Scientist: The target is ATP-binding cassette sub-family A member 12 from Frankliniella fusca, possibly just one domain of it: MKKKSNKPPNMPSILLSSIQEFREFEDSLSNNENFSAMVFYISGYLCKDEEKSARKLLAKLLSNELASQFTYHGATGKRSFKDTHLGEVFESALLTSFKNDLSDAKDAAGKWFRNAPWGKPSDGASESKRASNKGFTEISQIC

The starting nanobody, numbered sequentially along its chain, is: EVQLVESGGGVVQPGGSLRLSCVASRITFRLAALAWYRQTPGNQRDWLATILFTGYTNYADSVKGRFTVSRDNAKNTVYLQMNSLRPEDTALYYCRDLSNQYWGQGTLVTVSS

The predicted pose of the binder on its target:
Amino acid sequence: MKKKSNKPPNMPSILLSSIQEFREFEDSLSNNENFSAMVFYISGYLCKDEEKSARKLLAKLLSNELASQFTYHGATGKRSFKDTHLGEVFESALLTSFKNDLSDAKDAAGKWFRNAPWGKPSDGASESKRASNKGFTEISQIC
Amino acid sequence: EVQLVESGGGVVQPGGSLRLSCVASRITFRLAALAWYRQTPGNQRDWLATILFTGYTNYADSVKGRFTVSRDNAKNTVYLQMNSLRPEDTALYYCRDLSNQYWGQGTLVTVSS
């Protein structure tokens, strides 16, 4: 019987780059202790902006190549991200900082997956710089 | 497809307490995120509290300190303990599976003298 753990996991691979790696990771997440540890771990990457947090998490979890095999909801014959254990981890982590139904995060995730085949950056850092150019002098390092 | 059944609603005097239950069945995925909402006539459903499978909780400012959400993962049940009830807490109360966007049928809470 595996013991419960609330310690951060020692994660050998953070970025998943193939469907085989994804399937193995999914199998490990069926264990509730691994699930809870992973939620705790990735919640450390959240920032104040819900949409940017969603994009930042996805960019940490999935390569563009792997992400291109998904949509958030499973449309167009692609895999559904939200209907996976990793999708549950993603939503649970966001809910540790955001109190709503995550409409903004889910919309941003949908766009992020649709853009994955084009290799575009999706961590949100570039958009924070552009928003800063509109009268803000602060660099948005947290996002 | 998950089914959610709320219970525990009823009539209670102002200042009273009530505990609601939400029992889940037909579970195909982990119930990672469950939430309580309420609805008064003519208004949209208002979020009250969220509880994660991990035990993490968040509350709307309007109920913080008076309502407590908890869960028993072994029973697939989430609870809403409501204290210091006021007439404006009168509403239909719903639980919701946030991951799969399923709603229960609701349980009525009436706070009146």

Colleague: Every structure and outcome here is computed by a prediction model, with no binding measured.

Scientist: Would F53Q hurt the binder's grip on the target?

Colleague: Yes, it is predicted to weaken binding. In CDR2, F53 rests against the target's N32 and F35, whereas glutamine only grazes them and S36. A polar amide is probably a poor partner for the target's aromatic ring.

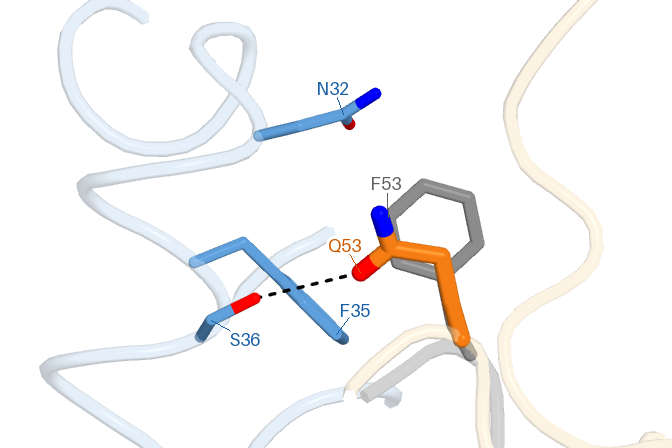
F53Q beside target N32, F35 and S36, with the old side chain gray, the new one orange and target residues blue. Each close-up shows one of several predicted models, with close polar atoms joined by dashes; a bond that most other predictions lack is treated as absent in the text.

Scientist: Is F29H/S99G a gain-of-affinity pair?

Colleague: Yes, predicted affinity improves, and this becomes the baseline. In CDR1, F29 lies against the target's D83, T84 and E88, while histidine just brushes its H85. In CDR3, glycine gives up serine's hydrogen bond to target E91. Losing contacts doesn't explain a gain, and neither swap can be credited alone.

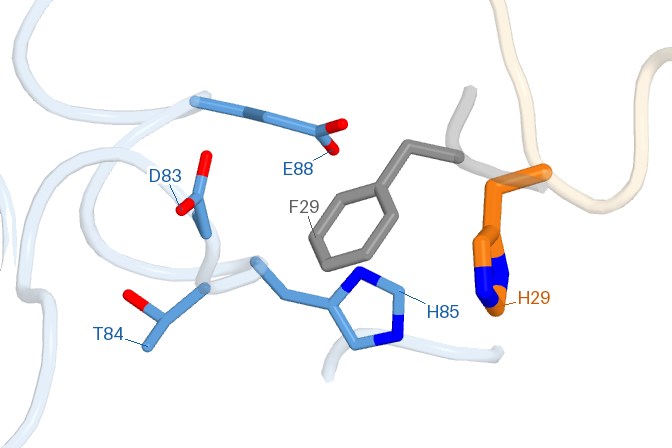
F29H near target D83, T84, H85 and E88.

Scientist: Should H29W be considered a downgrade from the baseline?

Colleague: Yes, a predicted downgrade. Tryptophan trades histidine's light touch on target H85 for packing against D83 and T84, much like the original phenylalanine. That polar patch may offer little to a large hydrophobic ring.

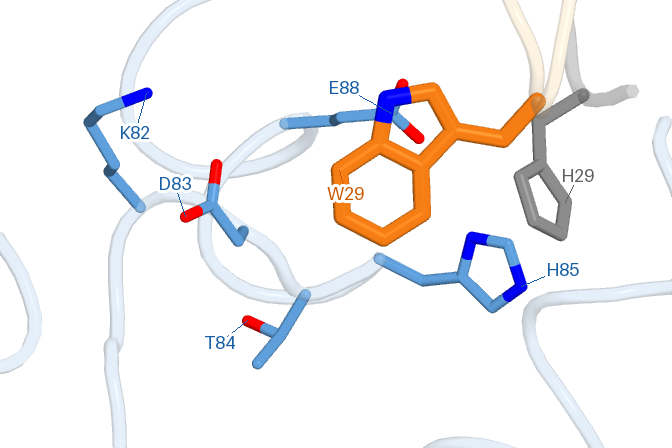
H29W near target K82, D83, T84, H85 and E88.

Scientist: Does F53L/R96N help or hurt?

Colleague: It hurts, the model says. Leucine keeps the contacts with target N32 and F35. In CDR3, R96 only skims target D101, and asparagine makes no lasting contact. The binder's L52 also loses target S92. Removing a positive charge near an aspartate could matter, but the two swaps are confounded.

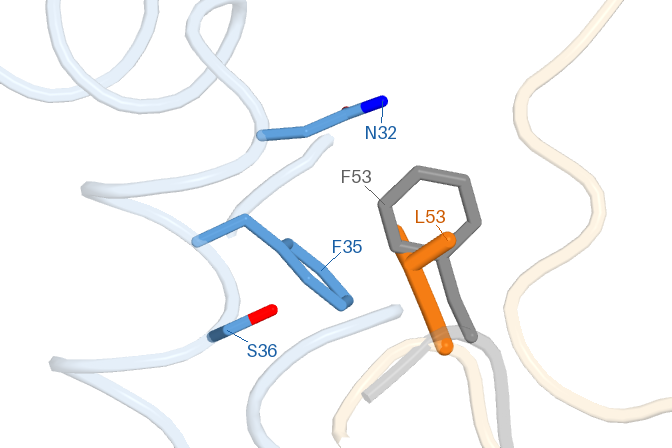
F53L beside target N32, F35 and S36.

Scientist: Does N58W retain less affinity than the baseline?

Colleague: Yes, it is expected to retain less. In CDR2, N58 touches target K99, and tryptophan reaches L95 too. New hydrogen bonds form elsewhere, but the binder's Y56 loses its bond to the target's T96 backbone, and its A32 and W47 lose their packing. The bulky ring may shift its neighbours.

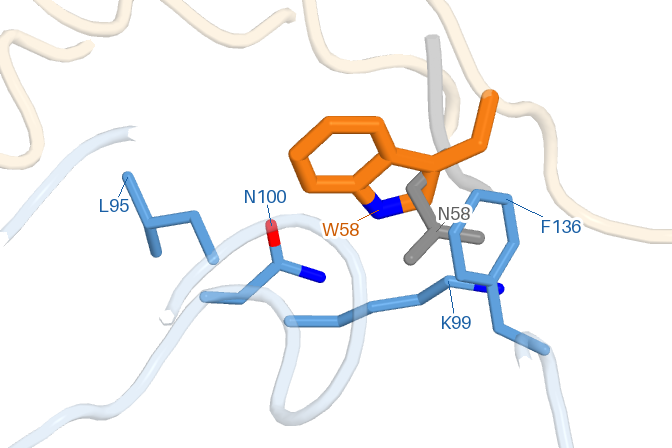
N58W with target L95, K99, N100 and F136.

Scientist: Would L52I/F53L loosen the grip?

Colleague: No, predicted binding holds steady, and the baseline stays. At CDR2 position 52, isoleucine keeps target L95 but loses S92, while L53 still meets target N32 and F35. Both positions remain hydrophobic, which seems sufficient. That casts suspicion on R96N in the earlier pair.

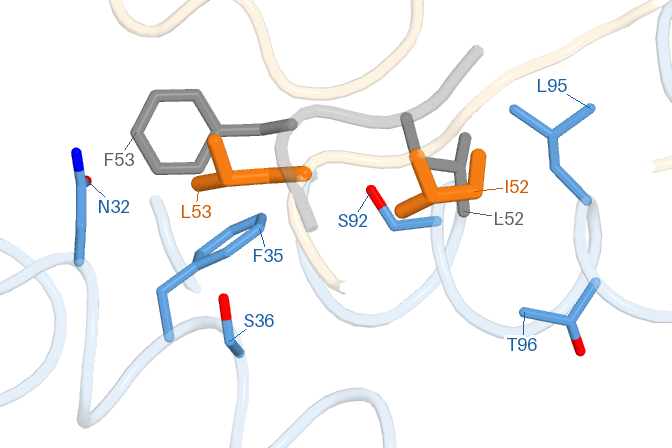
L52I/F53L against target N32, F35, S36, S92, L95 and T96.

Scientist: Does F53P bring a gain in affinity?

Colleague: No, predicted affinity drops sharply, and the model cannot place the binder reliably. Proline probably can't replace the ring's packing on target N32 and F35, and its constrained backbone may distort CDR2.

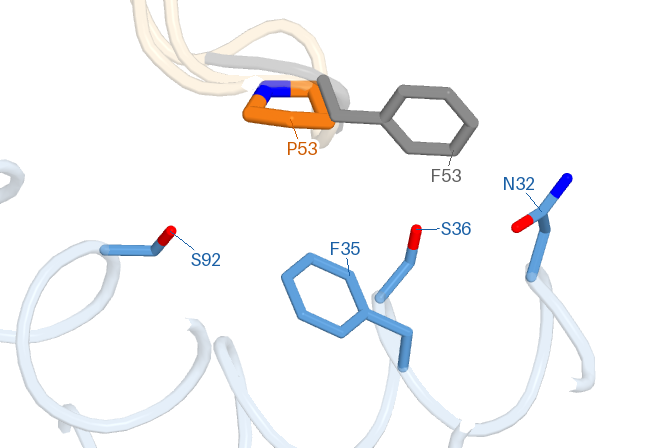
F53P, overlaid on the earlier design's pose, with target N32, F35, S36 and S92.

Scientist: Would you call F53I a downgrade?

Colleague: No, it is modelled as a lateral move, so the baseline stands. Isoleucine loses target N32 but keeps F35, which the binder's A32 now also touches. Hydrophobic contact with F35 seems to matter more than aromaticity.

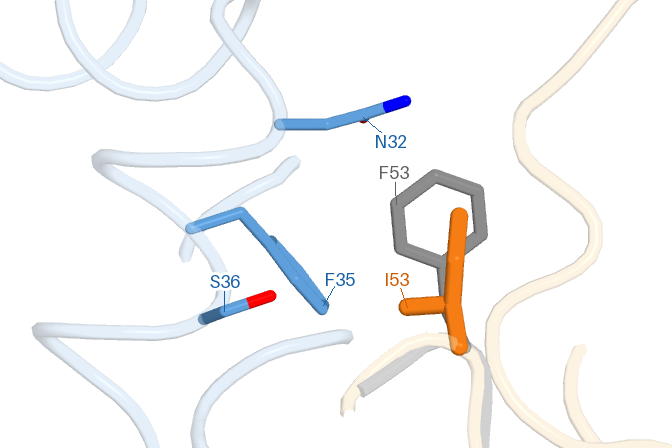
F53I beside target N32, F35 and S36.

Scientist: Does L52Y/Y56D help or hurt?

Colleague: It hurts badly in the prediction, leaving no dependable pose. L52 normally sits against target S92 and L95, while Y56, also in CDR2, lies on target T96 and hydrogen-bonds to its backbone. Tyrosine may crowd the first site, and aspartate is probably too short and polar for the second.

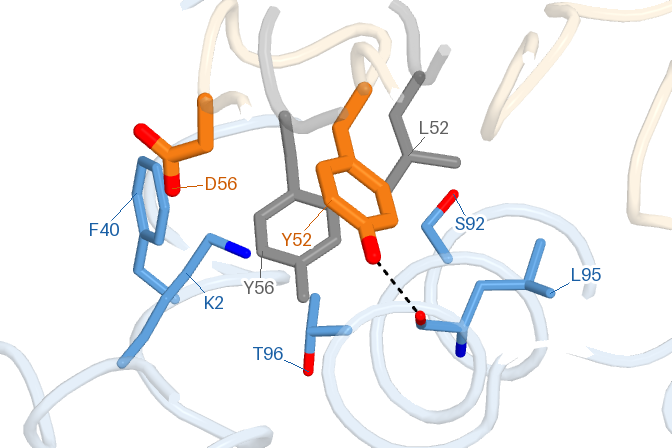
L52Y/Y56D with target K2, F40, S92, L95 and T96.

Scientist: Does R30V/L98F keep less of the baseline's affinity?

Colleague: Yes, far less is predicted, and the binder's placement becomes uncertain. In CDR1, R30 forms a salt bridge with target E88, packs against F35, and hydrogen-bonds to N32 and the backbone of the target's L29 and S30. Valine can't supply those polar bonds. Still, phenylalanine might also disturb the contact between L98, in CDR3, and target L95.

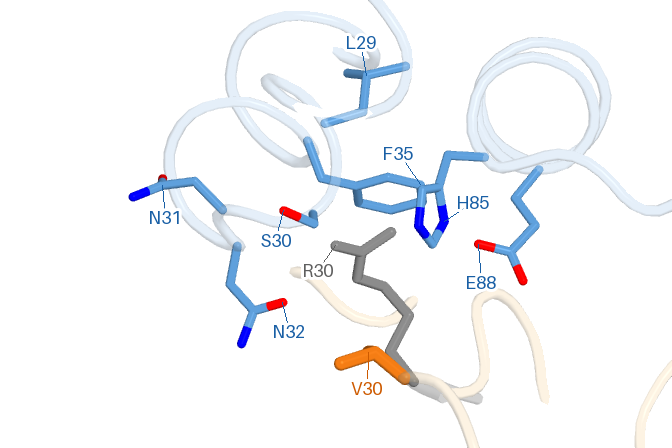
R30V, overlaid on the earlier design's pose, with target L29, S30, N31, N32, F35, H85 and E88.

Scientist: Would R30Q/Y59V weaken the binder's hold?

Colleague: Yes, greatly, by the prediction, and again no reliable pose emerges. Glutamine can hydrogen-bond but lacks arginine's reach and its charge for target E88. In CDR2, Y59 bonds to target K99 through its backbone, which valine could in principle preserve. I suspect the loss of R30, though neither pair isolates it.

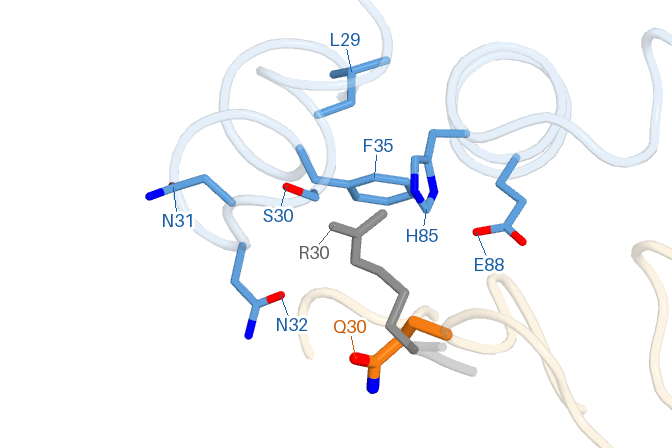
R30Q with target L29, S30, N31, N32, F35, H85 and E88.

Scientist: Is N58R a gain-of-affinity swap?

Colleague: Yes, computed affinity improves, making this the baseline. Where asparagine leans on target K99, arginine hydrogen-bonds to the target's N100 and F98 backbone. The binder's framework Y37 and CDR2 T50 also gain bonds to N100. A long, flexible hydrogen-bond donor seems to suit this target loop better than tryptophan's rigid bulk.

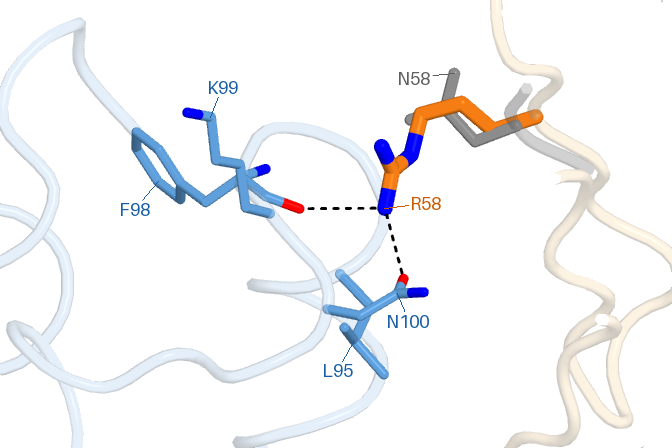
N58R with target L95, F98, K99 and N100.

Scientist: Should L52Y alone count as a downgrade?

Colleague: Yes, a large one in the model. Tyrosine leaves target S92, keeps L95, and adds T96 and a hydrogen bond to the L95 backbone. However, the binder's Y37, W47 and T50 all lose target N100. The larger ring probably changes how the binder sits, at a cost its new contacts can't repay.

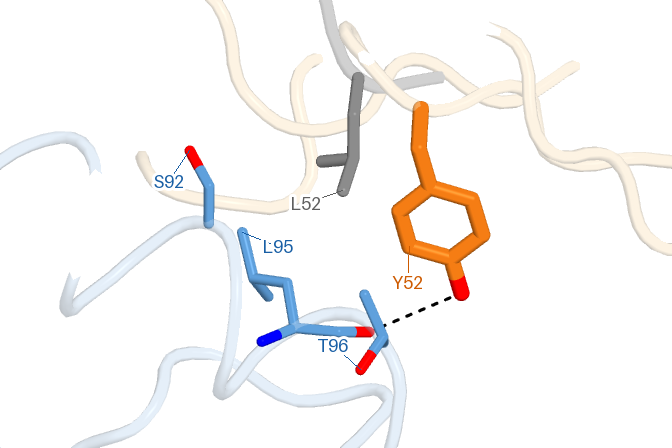
L52Y against target S92, L95 and T96.

Scientist: Does T54A/Y56N help or hurt?

Colleague: It is predicted to hurt severely, with no trustworthy pose. In CDR2, T54 nestles against target S36 and V39, and Y56 covers target T96. Both replacements are smaller and may leave gaps, though I can't divide the blame.

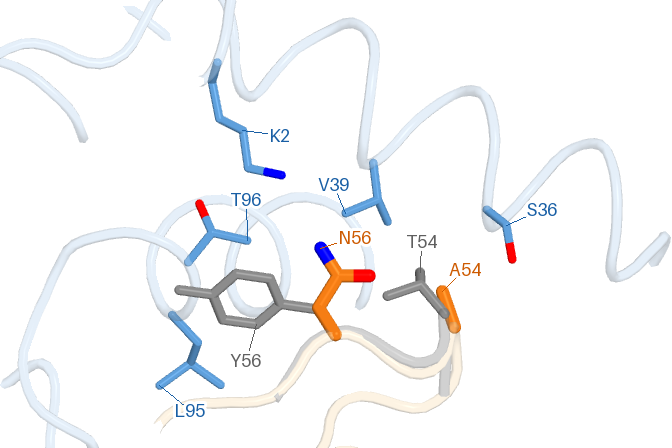
T54A/Y56N, overlaid on the earlier design's pose, with target K2, S36, V39, L95 and T96.

Scientist: Does T54Y retain less affinity than the baseline?

Colleague: Yes, much less is expected, and the model finds no convincing placement. Threonine fits against the target helix at S36 and V39, where there is probably too little room for tyrosine.

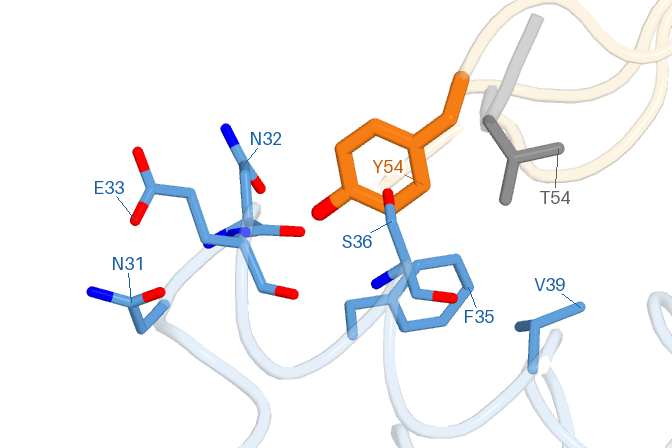
T54Y, overlaid on the earlier design's pose, with target N31, N32, E33, F35, S36 and V39.

Scientist: Would G99R hurt the binder's grip?

Colleague: No, predicted binding improves, and it becomes the baseline. Glycine offers only a backbone hydrogen bond to target K82. Arginine keeps that, adds a bond to the K82 backbone, lies against target E88 and E91, and forms a salt bridge with E91. These acidic partners apparently outweigh the nearby positive charge of K82.

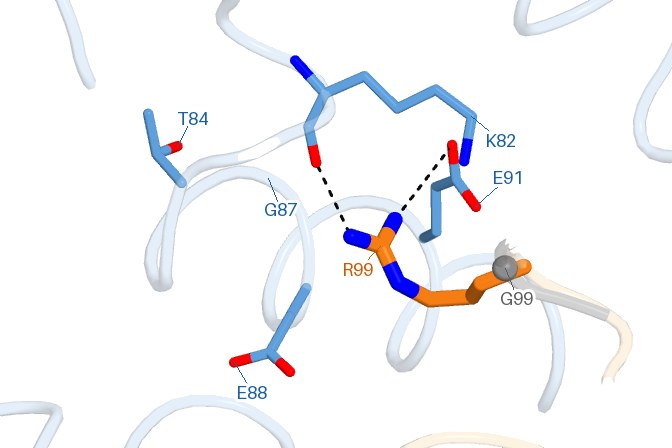
G99R with target K82, T84, G87, E88 and E91.

Scientist: Which design comes out best overall?

Colleague: That one, with F29H/N58R/S99R relative to the start. Its interface is confidently modelled, and it is predicted to bind far better than the starting nanobody: EVQLVESGGGVVQPGGSLRLSCVASRITHRLAALAWYRQTPGNQRDWLATILFTGYTRYADSVKGRFTVSRDNAKNTVYLQMNSLRPEDTALYYCRDLRNQYWGQGTLVTVSS

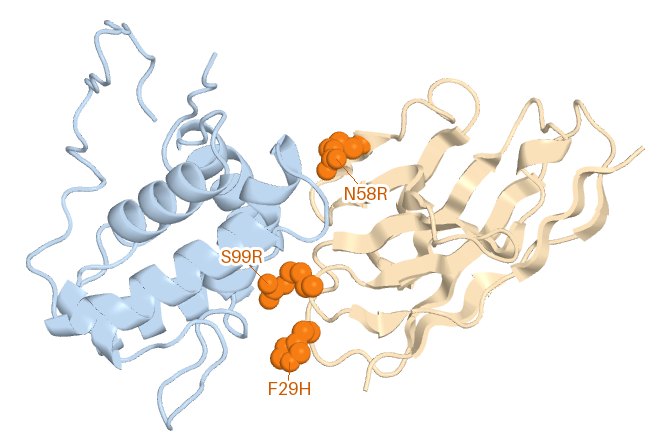
The whole final complex, with the target pale blue, the binder pale orange and side chains that differ from the start as orange spheres.

Scientist: So what does this target want from a binder?

Colleague: The predictions favor arginines around a snug, mostly hydrophobic centre. The binder's R30 and R99 pair with target E88 and E91, while its R58 bonds to the target's backbone at L95 and F98 in the final model, and its Y37 and T50 hold target N100.

In the centre, they favor leucine or isoleucine at binder position 52 against target L95, and phenylalanine, leucine or isoleucine at 53 against target F35. The binder's T54 suits target S36 and V39. Its Y56 and L98 look worth keeping, although, like R30, they are only ever changed in pairs.

They disfavor tryptophan at binder positions 29 and 58, tyrosine at 52 and 54, and glutamine or proline at 53. A bulky ring that adds local contacts can still lower predicted affinity.